User: The target is a DUF2750 domain-containing protein from Bacteroidota: MSNKKVENILNLKASDRYAYLVRKVADFEQLFLISDKNGNYVTCGTEETKCIPVWPELDFAREFLNSDWRDFNVVMIELNIFLDWLDRLEMEGYFIGGFPNREFNAIVVKPNEMKSHLIFECSQYE
The starting minibinder, 85 residues long, is: GVVAPDGSYEAEIRLYLSGASYTLTPAELRRAFAEAADQASDEMERAKAELRAAGRPLPRSYRFRVDVYRGNGLLEVLVVDIRVP

Predicted starting complex, target first:
Amino acid sequence: MSNKKVENILNLKASDRYAYLVRKVADFEQLFLISDKNGNYVTCGTEETKCIPVWPELDFAREFLNSDWRDFNVVMIELNIFLDWLDRLEMEGYFIGGFPNREFNAIVVKPNEMKSHLIFECSQYE
Amino acid sequence: GVVAPDGSYEAEIRLYLSGASYTLTPAELRRAFAEAADQASDEMERAKAELRAAGRPLPRSYRFRVDVYRGNGLLEVLVVDIRVP
């Protein structure tokens, strides 16, 4: 993906980036997260809003990591695994940060809501 | 830190930032999360070593409350969770 296209998509408002995220995840059946050096998933947030940040494509997640996250990697997760994980995350009180930009701005959704959005998007092609 | 009833490891970390503002800029917040994650990873490794030495099972989740200070002022409470897949 060209740097110009990355920049254009990152400059979309958060609701449009979330819509982009849902479409891409449903289409390619994968998404991207941050992990530590051992493959463990890393979440960030506040006490009220504990978020797992997610991205539709490798390049966007790497723009977020940049040089600030020295010992962390971008990892892919398959959609079916992520959908099961969303159920557990809901019970634990986590949120999903959908497609954060460089300013840490994102649509924040409950796991159950994101699961519904993804299932609906997938069902439109059946 | 301690192992909670649900089996998760829980701990607190203090993070100190320089400056005088009462709030974090977006860039400062981004860097604070990165530093918090780095310190959480270090504490997780220390906790794993302690639990192994005690012959105890390793948790699948390590949860950190990170209190972010500037001087004596608490600016923000961050939460970092490191989860074994």
Where do they meet?

Expert: The binder's fourth strand pairs with target strand residues Y41, T43 and G45. Its first helix lies against a patch containing target W69, F72 and F104, bordered by D68 and R70. All structures and effects on binding here are computed, not measured.

User: Is binding preserved in a binder mutant with A34->V, S41->T and I82->H?

Expert: No, it's predicted to be reduced. Originally, helix residue A34 nestles against target D68 and W69, S41 grazes target F72, and strand residue I82 meets target N40. The mutant cannot be placed reliably, and no single swap can be blamed.

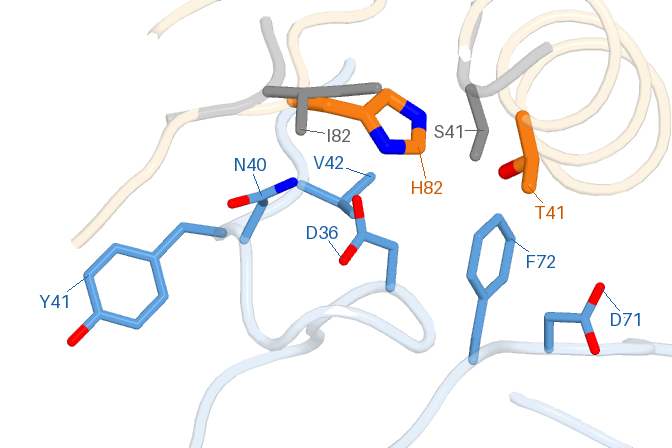
Swaps I82->H and S41->T near target N40 and F72, with old side chains gray, new ones orange and target residues blue. Throughout, dashed lines are the polar contacts of just the one model drawn; a bond that most other predictions lack is treated as absent in the text.

User: How would binding shift with D81->P?

Expert: It would likely weaken greatly. D81 hydrogen-bonds to target Y94 and pairs backbones with target T43. Proline lacks a backbone NH and suits strands poorly, so it probably disrupts that pairing, though the mutant's placement is uncertain.

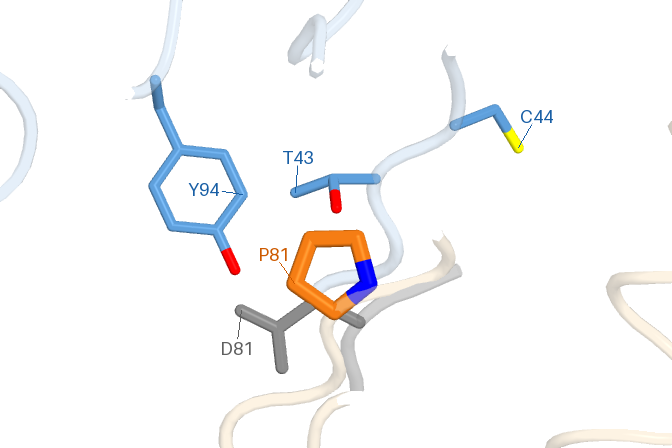
D81->P overlaid on the earlier pose, near target T43 and Y94.

User: What would you expect from F33->L?

Expert: Expect stronger binding, probably. On the helix, F33 touches target C44, G45 and F104, while leucine keeps only F104. Binder V77 gains a backbone hydrogen bond with target E47, though D81 loses some contact with target T43. The smaller side chain may let the strand settle differently. This mutant becomes the running best.

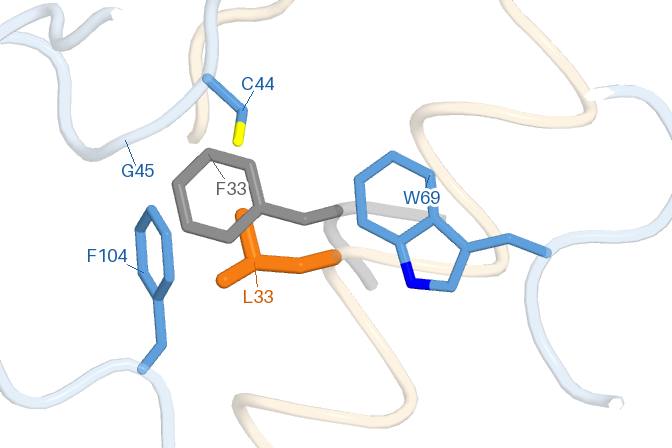
F33->L beside target C44, G45, W69 and F104.

User: Is adding D38->H, V80->S and I82->Y harmful or helpful?

Expert: Very harmful, the prediction suggests. In the running best, D38 forms a salt bridge with target R70, V80 skims the target strand, and I82 touches target N40. Without a dependable model of this complex, the cause stays open.

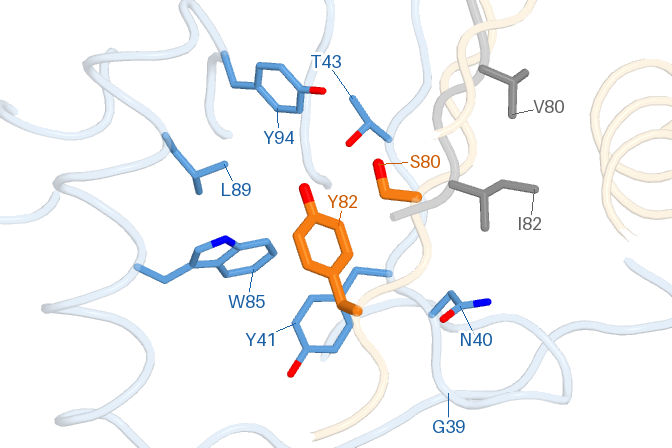
I82->Y and V80->S overlaid on the earlier pose, near target N40, Y41 and T43.

User: Can you tell me whether A37->L damages the interface?

Expert: No, binding likely holds. Leucine keeps this helix position's contacts with target W69 and F72 and also reaches V42, but binder D38 loses its salt bridge. The changes may offset each other, and A37 stays.

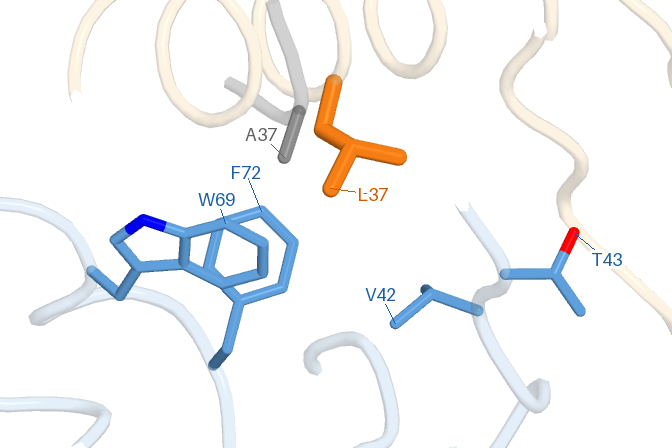
A37->L among target V42, W69 and F72.

User: Is binding preserved with P85->V?

Expert: No, predicted binding drops. The binder's terminal proline rests on target G39 and Y41, whereas valine touches only Y41. The ring may fit this end of the target strand more closely.

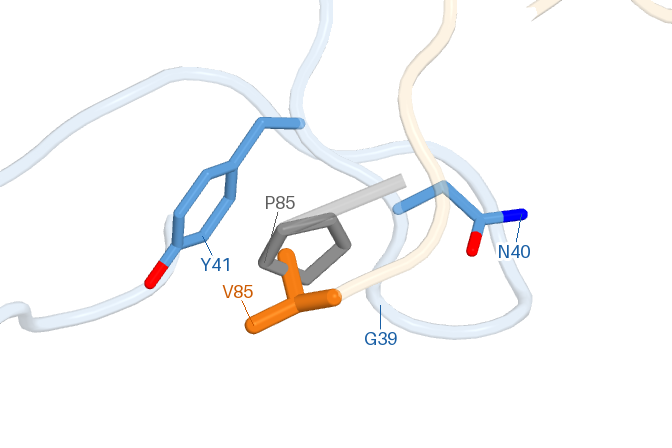
P85->V beside target G39, N40 and Y41.

User: How would binding shift with R30->P, E35->K and L78->R?

Expert: It would likely weaken sharply. Binder R30 and E35 form salt bridges with target D68 and R70 respectively, while L78 only brushes the target strand. No reliable arrangement emerges for the mutant. Proline could distort the helix and lysine could repel R70, but neither effect is isolated.

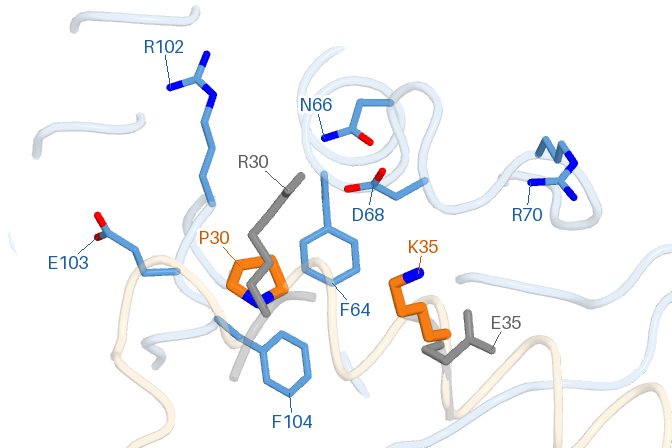
R30->P and E35->K near target F64, D68 and R70.

User: What would you expect if D38->R were applied?

Expert: Expect stronger binding, probably. Aspartate's salt bridge with target R70 gives way to a hydrogen bond from arginine to the backbone of target D68, and binder L33 gains contact with target G45. Arginine sits near R70's like charge, so the contacts only partly explain the gain. R38 joins L33 in the running best.

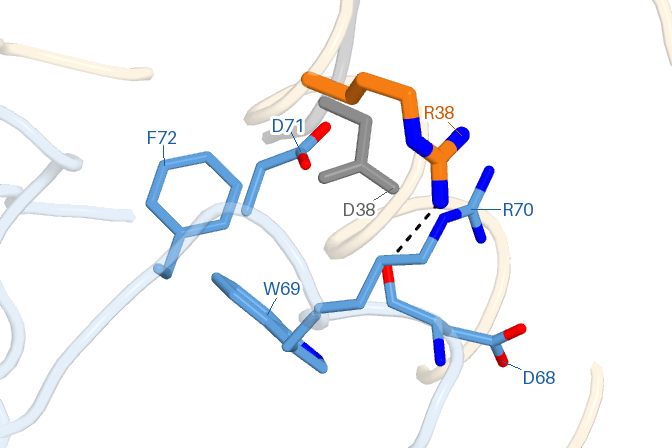
D38->R near target D68, R70 and D71.

User: Are A34->W, V79->Q and R83->V together harmful or helpful?

Expert: Very harmful, by prediction. W34 reaches target I34, F64, L65, W69 and F72, while binder A37 loses its contact with W69. Q79 and V83 keep their backbone pairing, but R83's salt bridge with target E92 disappears. Tryptophan may wedge the helix away, although the blame cannot be divided.

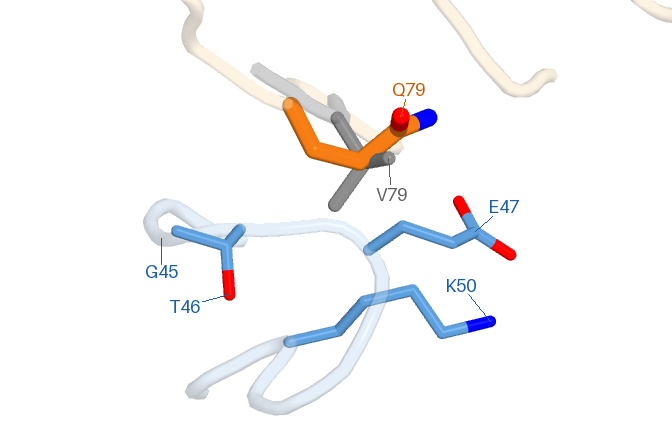
V79->Q beside target G45, T46, E47 and K50.

User: Does R30->M damage the interface?

Expert: No, binding is predicted to hold. In the running best, R30 simply leans on target E103. Methionine instead lies against target F64 and F104, apparently an even trade. R30 stays.

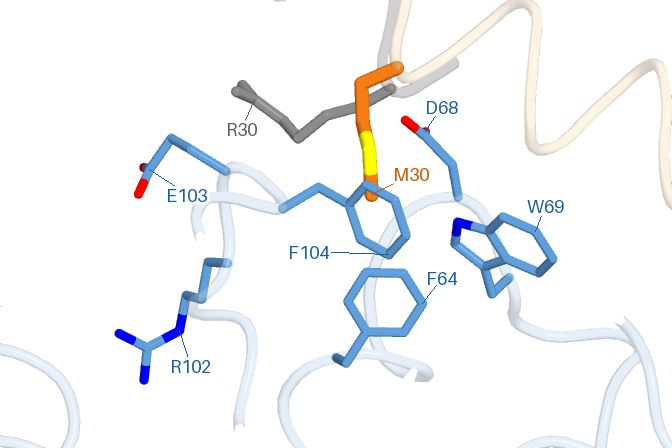
R30->M near target F64, E103 and F104.

User: Is binding preserved in the V80->H mutant?

Expert: No, it's predicted to fall steeply. V80 only grazes target V42, T43 and C44, so lost contacts explain little, and the mutant has no trustworthy placement. Valine favors strands, and a bigger, more polar ring may not fit where these two pair.

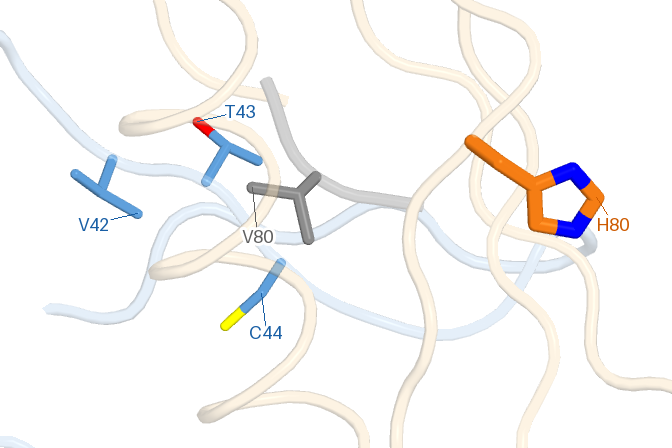
V80->H overlaid on the earlier pose, beside target V42, T43 and C44.

User: How would binding shift if the binder took on V79->N?

Expert: It would probably not shift. Asparagine gives up valine's contacts with target E47 and K50 but keeps the backbone hydrogen bond to G45, suggesting that the backbone matters more here. V79 is retained.

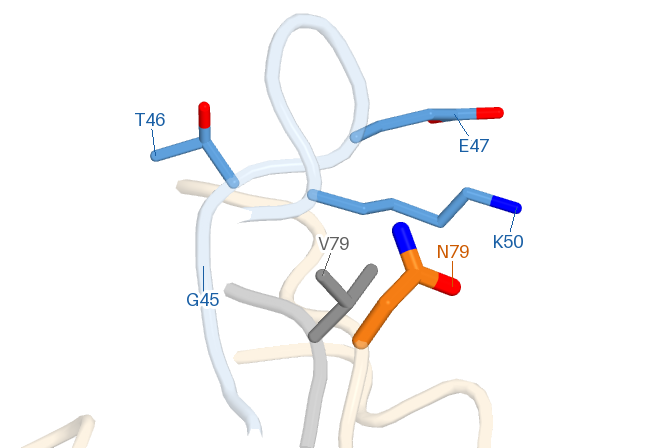
V79->N near target G45, E47 and K50.

User: What would you expect from V77->W?

Expert: Expect roughly unchanged binding. This strand position loses its backbone hydrogen bond with target E47 but still touches that residue, and the broad ring may compensate. The swap is not carried forward.

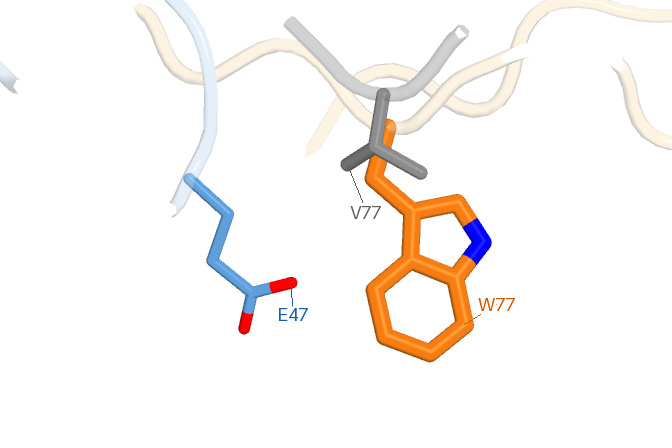
V77->W beside target E47.

User: Is R83->A harmful or helpful?

Expert: Neither, as modelled. Alanine loses the salt bridge with target E92 and the contacts with Y94, yet still pairs with the backbone of target Y41. Arginine's side chain seems dispensable, though the running best is unchanged.

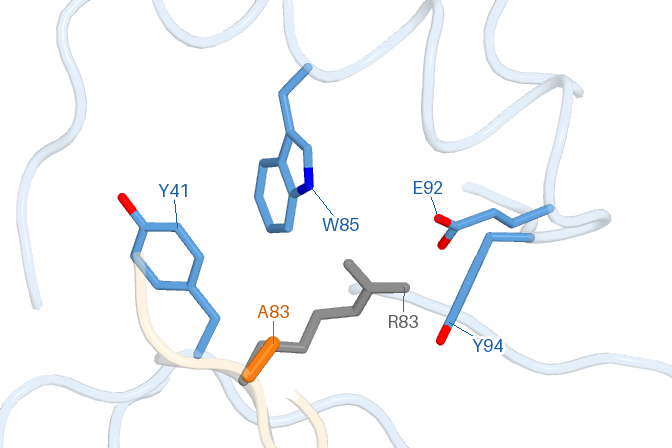
R83->A near target Y41, E92 and Y94.

User: Can you tell me whether A37->F damages the interface?

Expert: Yes, binding likely suffers. Phenylalanine reaches target D36, V42 and D71 and keeps F72, but leaves W69. Binder R38 and E45 lose their hydrogen bonds to target D68 and N38. Since leucine is tolerated, the rigid ring may exceed the available room and shift the helix.

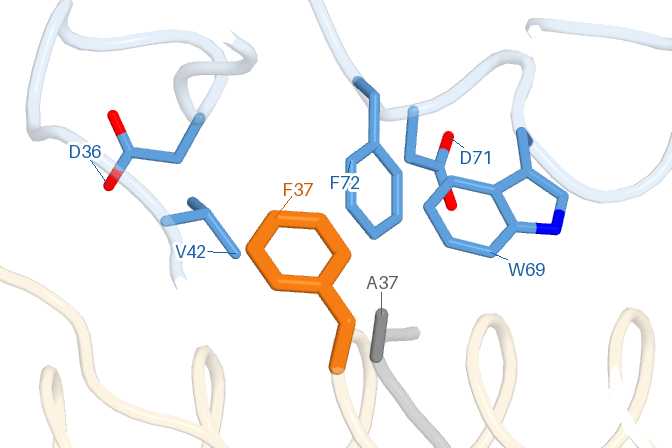
A37->F among target D36, V42, W69, D71 and F72.

User: Is binding preserved with R83->L?

Expert: Preserved and improved, the prediction says. Leucine keeps the pairing with target Y41 and trades arginine's polar bonds for packing against target T43 and Y94. Binder R30 also gains hydrogen bonds to target F64 and W69. Alanine makes no difference here, so the benefit plausibly comes from nonpolar bulk more than charge removal. L83 enters the running best.

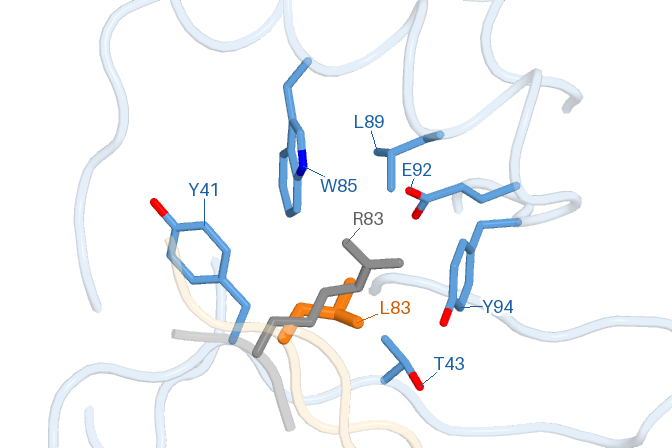
R83->L near target Y41, T43, E92 and Y94.

User: How would binding shift with L33->F, M44->V and S61->V?

Expert: It would probably strengthen. The restored F33 keeps leucine's current contacts with target C44, W69 and F104 and adds G45. On the helix, V44 touches target N40 less than methionine does, while position 61, on the third strand, only grazes target Y94 either way. Leucine wins the earlier comparison at 33, so phenylalanine cannot simply take the credit. All three swaps are carried forward.

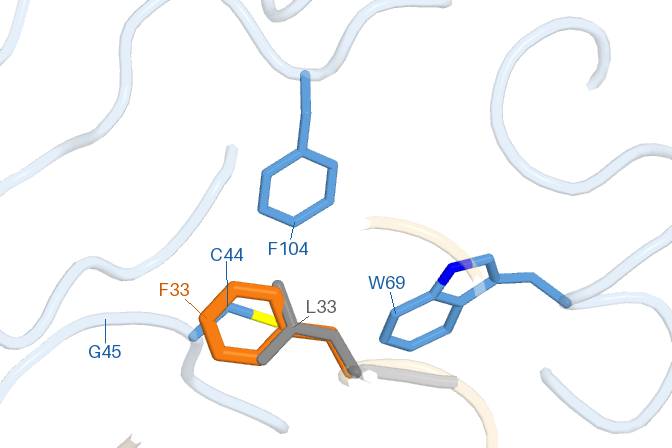
L33->F beside target C44, G45, W69 and F104.

User: What would you expect from D81->S?

Expert: Expect roughly unchanged binding. Serine loses the salt bridge with target K50 and the hydrogen bond to Y94, but keeps the backbone pairing with target T43 and adds a side-chain hydrogen bond to it. Alongside the proline result, this suggests the backbone matters more than the charge. D81 stays.

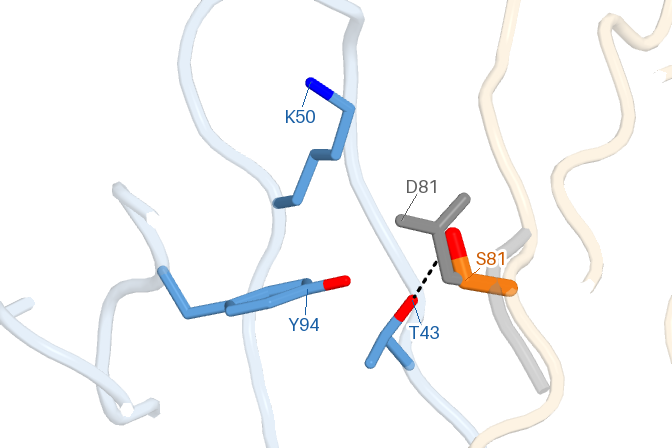
D81->S near target T43, K50 and Y94.

User: Is R30->I harmful or helpful?

Expert: Neither, by prediction. Here R30 forms a salt bridge with target D68 and hydrogen bonds with F64, N66 and W69. Isoleucine instead sits against target F64, E103 and F104. As with methionine, packing seems an adequate substitute, and R30 remains.

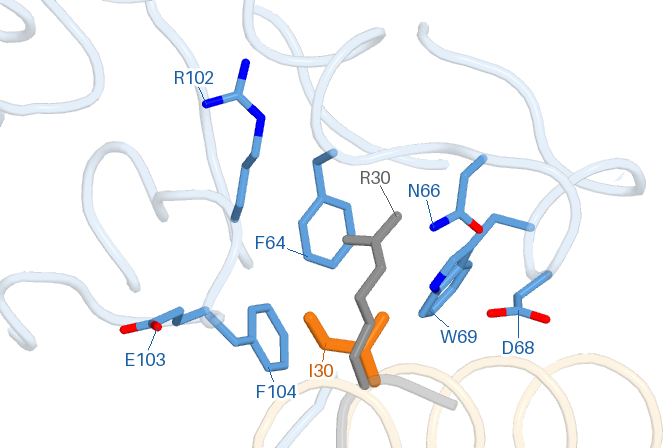
R30->I near target F64, D68, E103 and F104.

User: Which design is best overall?

Expert: The one carrying D38->R, M44->V, S61->V and R83->L, with F33 restored. It has a confidently modelled interface and is predicted to bind far better than the start: GVVAPDGSYEAEIRLYLSGASYTLTPAELRRAFAEAARQASDEVERAKAELRAAGRPLPRVYRFRVDVYRGNGLLEVLVVDILVP

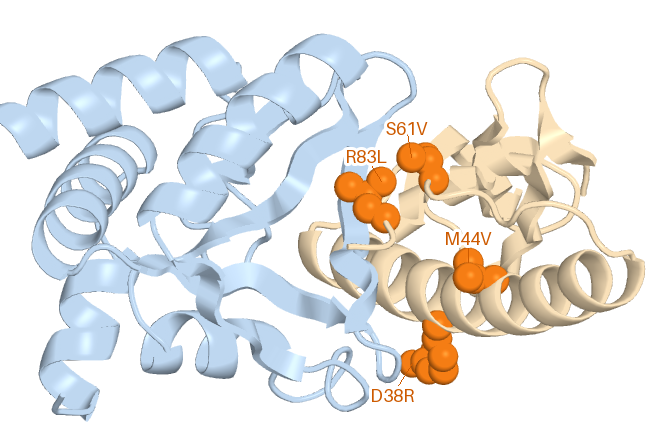
The final complex, with the target pale blue, the binder pale orange and side chains that differ from the start as orange spheres.

User: What does this target want from a binder?

Expert: The predictions favor a strand whose positions 79, 81 and 83 pair with the backbone of target G45, T43 and Y41. Asparagine is tolerated at 79 and serine at 81, while 83 does best with leucine against target T43 and Y94. They also favor keeping binder V80 and P85, and avoiding histidine at 80 or proline at 81.

On the binder's helix, they favor leucine or phenylalanine at 33 against target F104, alanine or leucine rather than phenylalanine at 37 beside target W69 and F72, and arginine at 38, which ends up in a salt bridge with target D71. Position 30 accepts arginine, methionine or isoleucine. Proline there and larger residues at 34 look risky, although that evidence comes only from combined swaps.